# Tuning a nanobody against a mycobacterial LGFP repeat protein

The target, an LGFP repeat-containing protein from Mycobacteriaceae (possibly one domain of it): MAPSSTGAAPTSTQIAGKNGTEYTVEGPILAKWETLNDEQKKDLGAPYDNQKNTLDNSGVYQQYDGGVLIYRNGGPVYLVWGKIRDAWNDNQASQGKLGYPTADEMKEPDGSYKSTFEHGTITWKEGDEKATVTAS

The starting binder, a nanobody: QVQLQESGGGLVQPGGSLRLSCAASGSTISKYPMGWYRQPPGKQREWVATISRSGDTYYADSVKGRFAISRDNAKNTVYLQMNDLKPEDTAVYYCNAFDDFEASWGQGTQVTVSS

This is the structural model for those sequences.
């Protein structure tokens, strides 16, 4: 049976990566992925690995060409991408001082982009080489 | 793929100091944020310190002001200077190289702080 939402929502599906390898998208990450609009799915691109536990096993993530879907166990799935993801990764992502995202990236009134994390925020203004990390 | 080997652990009295080293081979550490983690007896591995590729440093609250992480990309080595050691710092210490949610880990070095 191909992936389907008719009758009962599937708990997993296979999605092909750029190289033709199929990766499993499942559970809460699949549910989040299905909420993305066409433009977001295009920008996120294809997965290039199956989901994995974070290094301390406190959460689950799945890598995509354009970003990552990630959740702390028991929490909602959030999308982290772009220059904000680069800065977060440079701080060892969910395992560093900022912790997990607590919301999807949002555009601020001044036109910059902001992601909130358990222990801080990251902002990026278009044209900047790097995002700015603010730890709390 | 980078291979990591920690050294410098040992037995030390409270208030003492140790310097841990993490020697890398197989790749240059300049490509990676590097970190130190520790696993206390009977507990999960926990984050201690991170140093970004550009040298920015970050610390867990429990070690701020006592520990200092540094990197020497030319020697392909990361260090953890541990000062004012306390019994709760007793753990196996691991370094890692972080690559986009993946990590290469060393074998660990035991630090024991005991009166």
């Amino acid at each position: 049976m191909a992936p389907s939402s008719t009758g009962a929502a599937p708990t997993s599906t296979q999605i092909a990566g750029k190289n033709g390898t199929e990766y499993t998208v499942e559970g809460p990450i699949l549910a989040k992925w299905e909420t993305l609009n066409d433009e977001q799915k295009k920008d996120l691109g294809a997965p290039y690995d199956n989901q994995k536990n974070t290094l301390d096993n406190s959460g689950v993530y799945q890598q995509y060409d354009g970003g990552v879907l990630i959740y702390r166990n028991g929490g909602p799935v959030y999308l982290v991408w772009g220059k904000i993801r680069d800065a977060w990764n440079d701080n060892q992502a969910s395992q560093g001082k900022l912790g997990y995202p607590t919301a999807d990236e949002m555009k601020e009134p001044d036109g910059s982009y902001k992601s909130t994390f358990e222990h801080g925020t990251i902002t990026w203004k278009e044209g900047d080489e790097k995002a700015t990390v603010t730890a709390s | 793929q980078v291979q990591l080997q920690e050294s410098g652990g040992g037995l030390v009295q409270p208030g003492g100091s140790l310097r841990l080293s993490c020697a890398a081979s197989g790749s240059t550490i300049s490509k990676y944020p590097m970190g130190w983690y520790r696993q206390p007896p009977g507990k999960q591995r926990e984050w201690v310190a991170t140093i970004s590729r550009s040298g920015d440093t970050y610390y867990a609250d429990s070690v701020k002001g006592r520990f200092a992480i540094s990197r020497d990309n030319a020697k392909n080595t990361v260090y953890l200077q541990m000062n004012d050691l306390k019994p709760e710092d007793t753990a196996v210490y691991y370094c890692n190289a972080f690559d986009d949610f993946e990590a290469s880990w060393g074998q660990g070095t035991q630090v024991t702080v005991s009166s």

The site centers on the target's R85–K97 stretch, a helix running into a loop, beside strands bearing Y61, Q63, V68 and I70. The nanobody approaches with its three CDR loops and some framework residues. Numbering is sequential along each chain, with no antibody scheme applied.

Every structure and every effect on binding here is computed, not measured. Each candidate alters the binder and is compared with the baseline, the best design up to that point.

## CDR2 and the target's D90–Q92 stretch

Q: Can the Y58→E/E102→N candidate out-bind the starting baseline?

A: No, it is predicted to fall short. Binder Y58 in CDR2 rests against target N91, and E102 in CDR3 forms a salt bridge with target K52. The candidate gives up both the ring and that charge pair, and its position on the target becomes uncertain. Either change could be responsible.

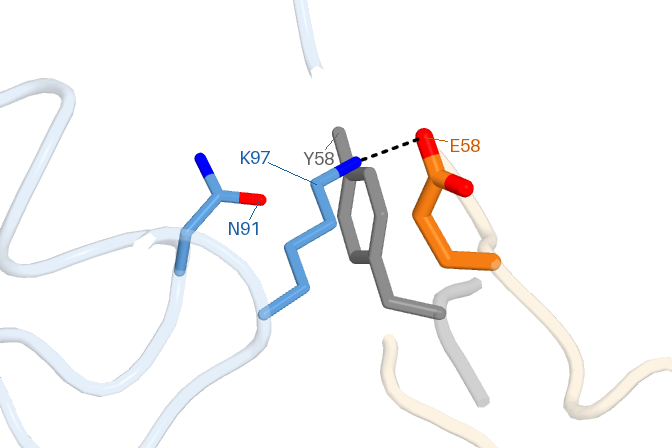
Y58→E near target N91 and K97, with the old side chain gray, the new one orange and target residues blue. Here and below, any dashes link polar atoms that lie close in one sampled model; some don't hold up in repeat predictions, and the text doesn't count them.

Q: Is S52→K/F101→K a stronger or weaker binder than the baseline?

A: Weaker, by prediction. Binder S52 sits against target D90, while F101 in CDR3 nestles among target Y61, Q63, V68, I70, W88 and A93. No reliable binding mode emerges. Lysine might complement D90, but burying a charge in the largely nonpolar patch around F101 is probably costly.

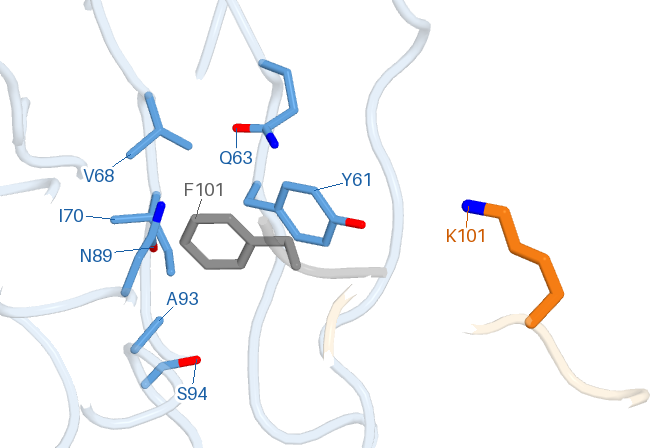
F101→K laid onto the earlier pose, near target Y61, V68 and I70.

Q: A basic question: what does G35→Y/T50→Q do to affinity?

A: It reduces the predicted affinity. Binder G35 in CDR1 only grazes target Q92, and T50 in CDR2 leans on target N91. Both replacements are larger and may crowd this stretch, although the candidate's placement is too doubtful to show a clash.

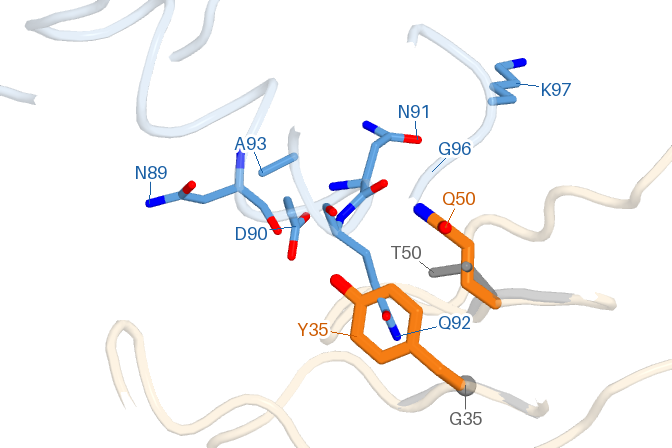
G35→Y/T50→Q laid onto the earlier pose, near target N91 and Q92.

Q: If you tried T28→S/S52→T, what would you anticipate for binding?

A: A predicted improvement. Binder position 28 in CDR1 has no lasting contact before or after, and T52 lies against target D90 as serine does. Threonine keeps the hydroxyl and adds a methyl group, which may give a snugger fit, though the contacts reveal no clear cause. Both changes enter the baseline.

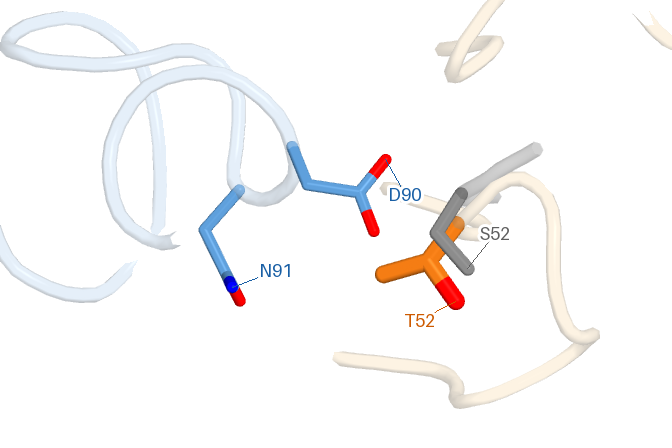
S52→T beside target D90 and N91.

Q: I'm curious: does T52→N/N96→G hold the target more firmly than the baseline does?

A: No, less firmly in the model. Binder T52 touches target D90, and N96 at the base of CDR3 hydrogen-bonds to target Q92. Glycine has no side chain to offer that bond and may loosen the loop, while asparagine alters the shape facing D90. The resulting complex is poorly defined.

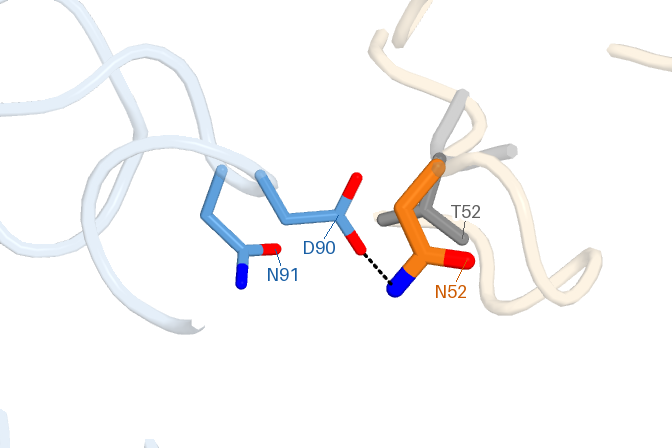
T52→N beside target D90 and N91.

## CDR3 and the target's strands

Q: Can R53→K/F101→Y out-bind the baseline?

A: No, it is predicted to fall far short, with no dependable docking. Binder R53 in CDR2 forms a salt bridge with target D90, and F101 occupies the nonpolar patch. Both changes look conservative, yet lysine lacks arginine's broad hydrogen-bonding head, and tyrosine brings a hydroxyl that may find neither room nor a partner.

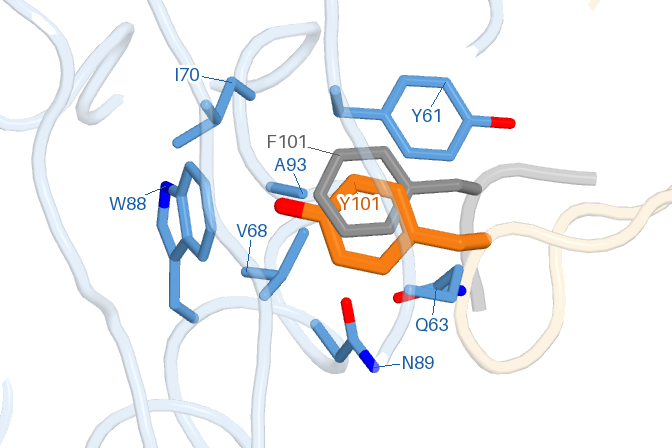
F101→Y among target Y61, V68, I70 and W88.

Q: Is T52→S/D100→W stronger or weaker than the baseline?

A: Weaker, as computed. Binder D100 in CDR3 lies in a polar niche, which in the starting design offers hydrogen bonds to target Y48, Q63 and N89 and a salt bridge to R85. A bulky indole probably suits it poorly, and no clear pose is found. Position 52 also reverts to serine beside target D90, which may contribute.

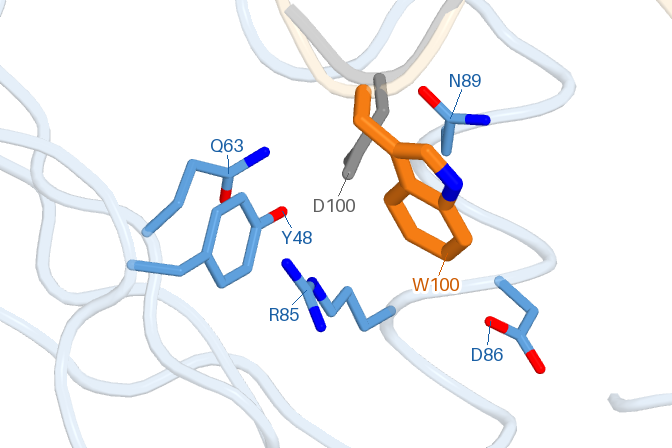
D100→W near target Y48, Q63, R85 and N89.

Q: What does T50→S/R53→N/F101→I do to affinity?

A: It sharply reduces predicted affinity. Binder T50, now against target Q92, loses a methyl group, and position 53 loses the charge that pairs with target D90. Isoleucine keeps position 101 nonpolar but cannot mimic a flat ring. With the arrangement unresolved, the loss cannot be assigned to one change.

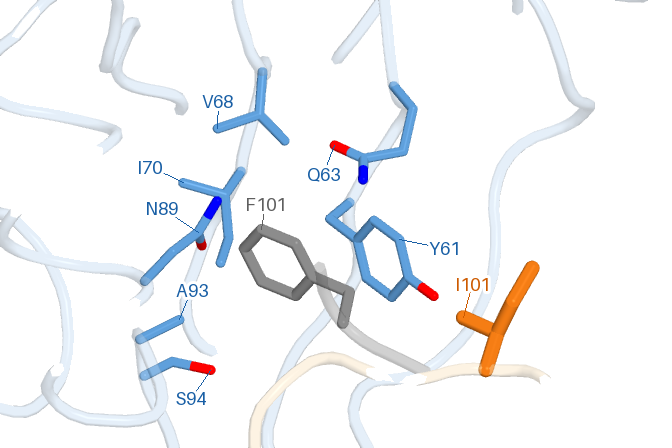
F101→I laid onto the earlier pose, near target Y61, V68 and I70.

Q: If you tried F98→S/F101→Q, what would you expect?

A: A steep predicted decline. Binder F98 in CDR3 covers target L55, N89, Q92 and A93, next to the patch that F101 fills. Swapping both rings for polar groups removes much of the loop's nonpolar surface, which plausibly explains why the model cannot settle on a complex.

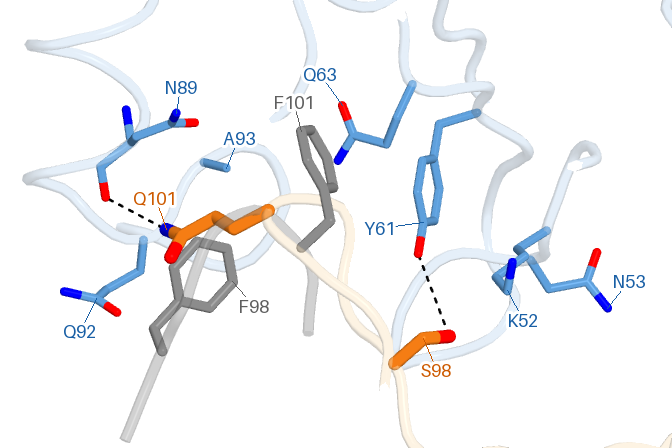
F98→S/F101→Q near target Y61, Q63, N89, Q92 and A93.

Q: Does P33→R/G35→L/F101→M leave the target bound more firmly?

A: No, far less firmly, the prediction says, and its placement is unreliable. In CDR1, binder P33 rests on target D90 and G35 skims target Q92, so both changes add bulk near the target. Flexible methionine may also fill the nonpolar patch less well than the rigid ring of F101.

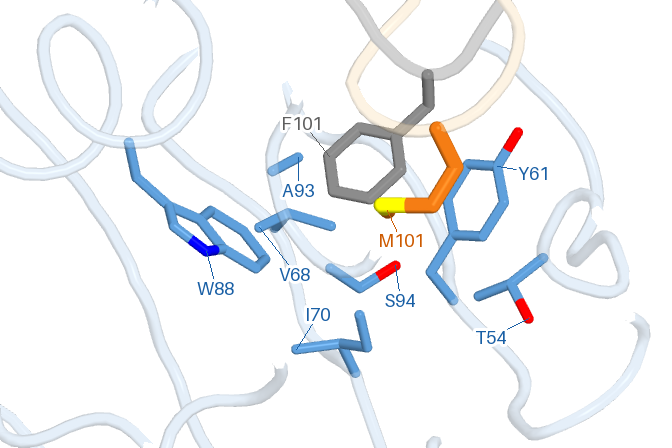
F101→M among target Y61, V68, I70 and W88.

## Around the target's N89 and Q92

Q: Can G35→N/F98→W out-bind the baseline?

A: Yes, it is predicted to. Binder W98 keeps phenylalanine's contacts with target L55, N89, Q92 and A93, reaches Q95, and hydrogen-bonds to N89, including its backbone. An indole offers both a wider face and an NH donor, which seems apt for this partly polar surface. Binder N35 presses against target Q92 and hydrogen-bonds to it.

Elsewhere, binder S54 gains a hydrogen bond and D56 a salt bridge to target K130. Binder M34 loses its backbone bond to target Q92, and W47 leaves target G96 and K97. Both changes carry forward.

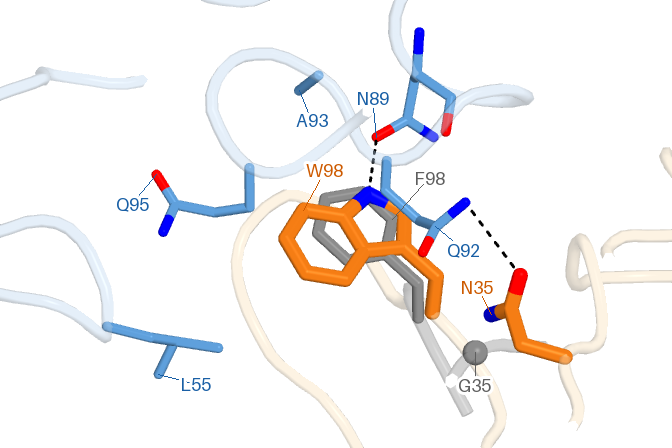
G35→N/F98→W near target L55, N89, Q92, A93 and Q95.

Q: Is N35→G/D100→N/E102→L stronger or weaker than the baseline?

A: Much stronger, by prediction. Binder N100 trades aspartate's salt bridge with target R85 for hydrogen bonds to target Y48, Q63 and R85, and keeps its backbone bond to Q63. An amide both donates and accepts, which may suit this niche. Binder L102 gives up the salt bridge to target K52 and only brushes Y61.

Restoring binder G35 removes that position's bond to target Q92. Meanwhile, binder W47 returns to target G96 and K97, and Y37 bonds to the backbone of target Q95. The links to target K130 vanish, as does binder F101's contact with target Q63. All three changes are kept, and their separate shares are unknown.

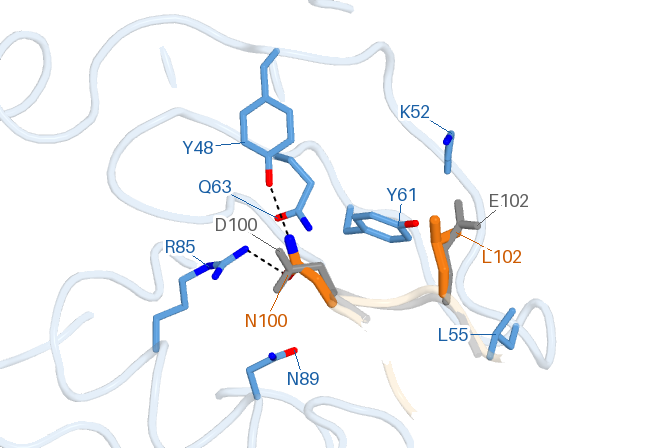
D100→N/E102→L near target Y48, K52, Y61, Q63 and R85.

Q: What does P33→L/G35→L/N100→R do to affinity?

A: It greatly lowers computed affinity, leaving no trustworthy pose. Arginine replaces binder N100's compact hydrogen-bonding amide with a long cation close to the target's positive R85. The leucines may also crowd target D90 and Q92, where binder P33 and G35 take up little room.

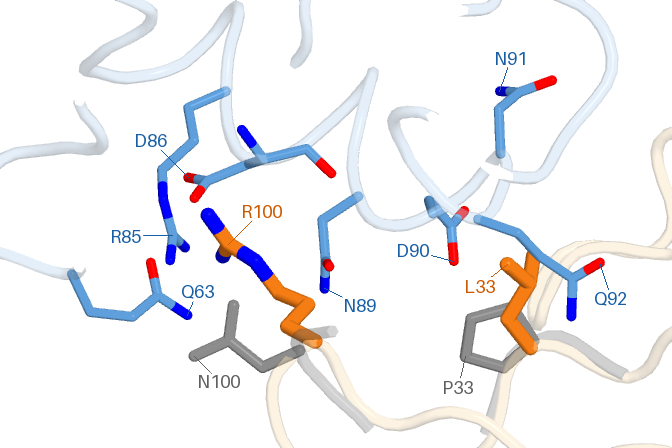
P33→L/N100→R laid onto the earlier pose, near target Q63, R85 and D90.

Q: If you tried G35→E/Y59→F, what would you anticipate?

A: A large predicted decline, with the docking in doubt. Binder G35 just reaches target Q92, and Y59 in CDR2 just reaches target K97, so these faint contacts explain little. Asparagine is accommodated at position 35 in an earlier candidate, but longer, charged glutamate may be harder to bury. Losing Y59's hydroxyl could matter too.

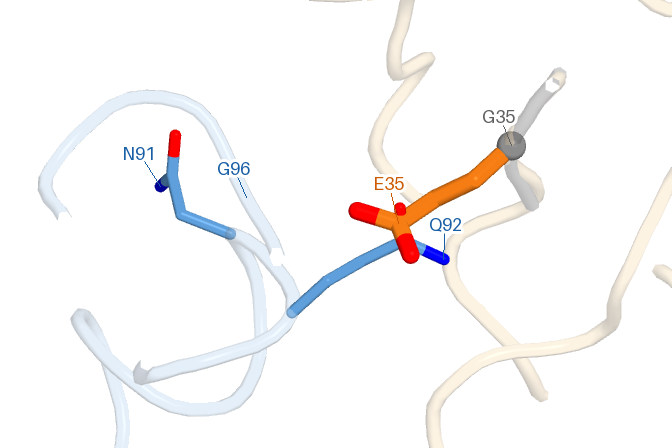
G35→E laid onto the earlier pose, near target N91, Q92 and G96.

Q: I'm curious whether P33→K/S54→D holds the target more firmly.

A: No, much less firmly in the model. Binder P33 lies against target D90, and S54 in CDR2 is at the fringe of target K130. Each new charge looks complementary, yet no convincing complex forms. Proline's compact ring and its restraint on the loop may be worth more than a possible salt bridge.

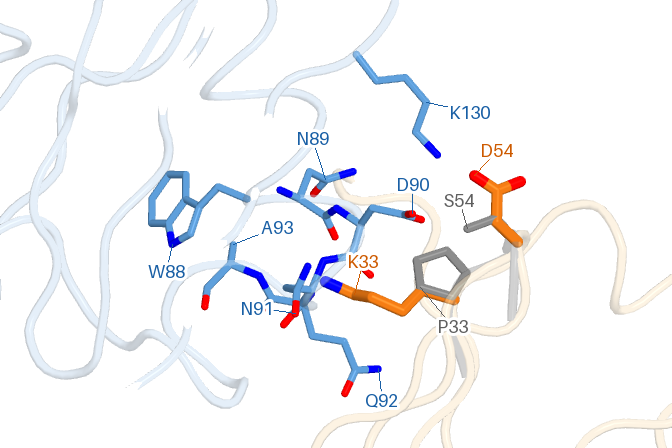
P33→K/S54→D laid onto the earlier pose, near target D90 and K130.

Q: Can N96→Q/W98→H out-bind the baseline?

A: No, its predicted binding falls far short. Binder N96 hydrogen-bonds to target Q92, while W98 bonds to target N89 and spreads over N89, Q92, A93 and Q95. Glutamine may overshoot its partner, and histidine offers a much smaller ring. The pose is too uncertain to confirm either explanation.

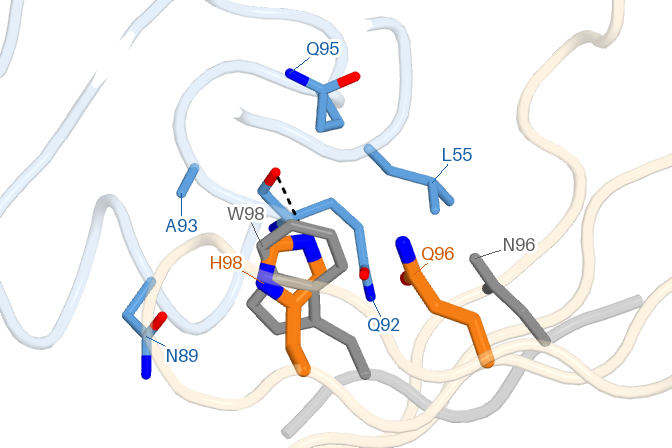
N96→Q/W98→H near target N89, Q92, A93 and Q95.

## The loop flanks and the polar contacts

Q: Is I29→V/D99→H stronger or weaker than the baseline?

A: Stronger, as modelled. Neither binder position, 29 in CDR1 or 99 in CDR3, touches the target consistently before or after, so the contacts do not explain the gain. An indirect effect on loop shape or overall charge is possible. Both changes join the baseline.

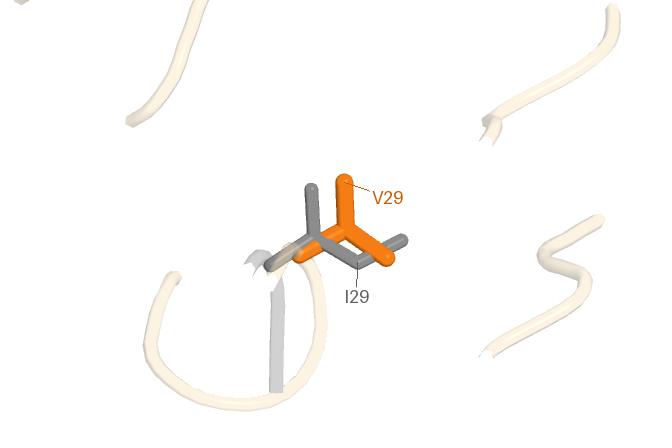
I29→V, with no target residue close enough to be drawn.

Q: What does T50→I/N100→T do to affinity?

A: It markedly reduces predicted affinity. Binder I50 still lies against target N91 and Q92 and adds G96, but loses threonine's hydrogen bond to Q92. Binder T100 touches and hydrogen-bonds to target N89, giving up asparagine's bonds to Y48 and Q63.

Binder R53 also loses its backbone bond to target D90. Binder F101 regains target Q63, and binder K64 moves away from the like charge of target K97. The extra packing apparently cannot repay the lost hydrogen bonds.

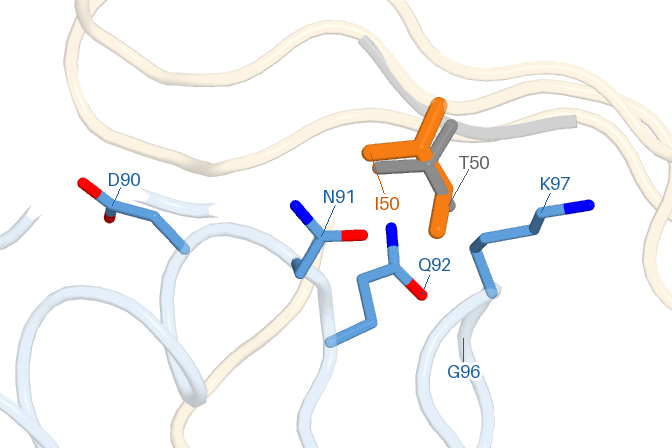
T50→I near target N91, Q92 and G96.

## The whole interface

The best design overall carries T28→S/I29→V/S52→T/F98→W/D99→H/D100→N/E102→L. It has a confidently modelled interface and is predicted to bind far better than the start.

Its sequence: QVQLQESGGGLVQPGGSLRLSCAASGSSVSKYPMGWYRQPPGKQREWVATITRSGDTYYADSVKGRFAISRDNAKNTVYLQMNDLKPEDTAVYYCNAWHNFLASWGQGTQVTVSS

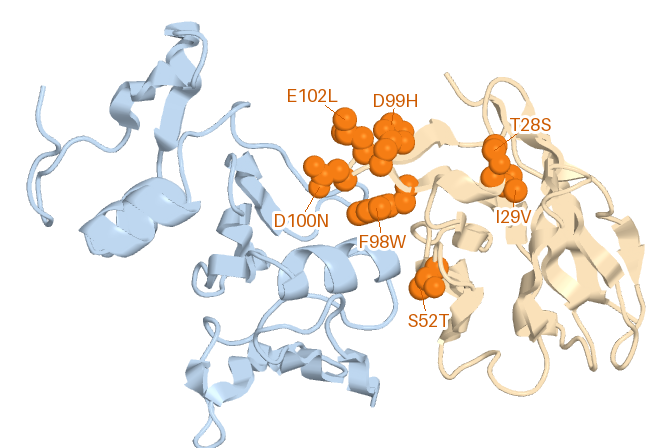
The final complex, with the target pale blue, the binder pale orange and side chains that differ from the start as orange spheres.

What does this target want? The predictions favor a CDR3 with phenylalanine at 101 for the target's Y61, V68, I70, W88 and A93 patch, tryptophan at 98 over target N89–Q95, and asparagine at 100 for target Y48 and Q63.

Around target Q92, they favor hydrogen bonds from binder Y37, T50 and N96, with glycine at 35. At target D90, they favor compact binder P33 and T52 plus the R53 salt bridge. Binder W47 and Y58 supply aromatic packing near target K97, which also pairs with binder D61.

The predictions argue against replacing binder F101 or P33, putting long or bulky side chains at 35 or 100, shrinking the ring at 98, or trading hydrogen bonds for bulk. The salt bridges to target K52 and R85 appear dispensable. Since every candidate combines changes, these preferences for individual positions remain inferences.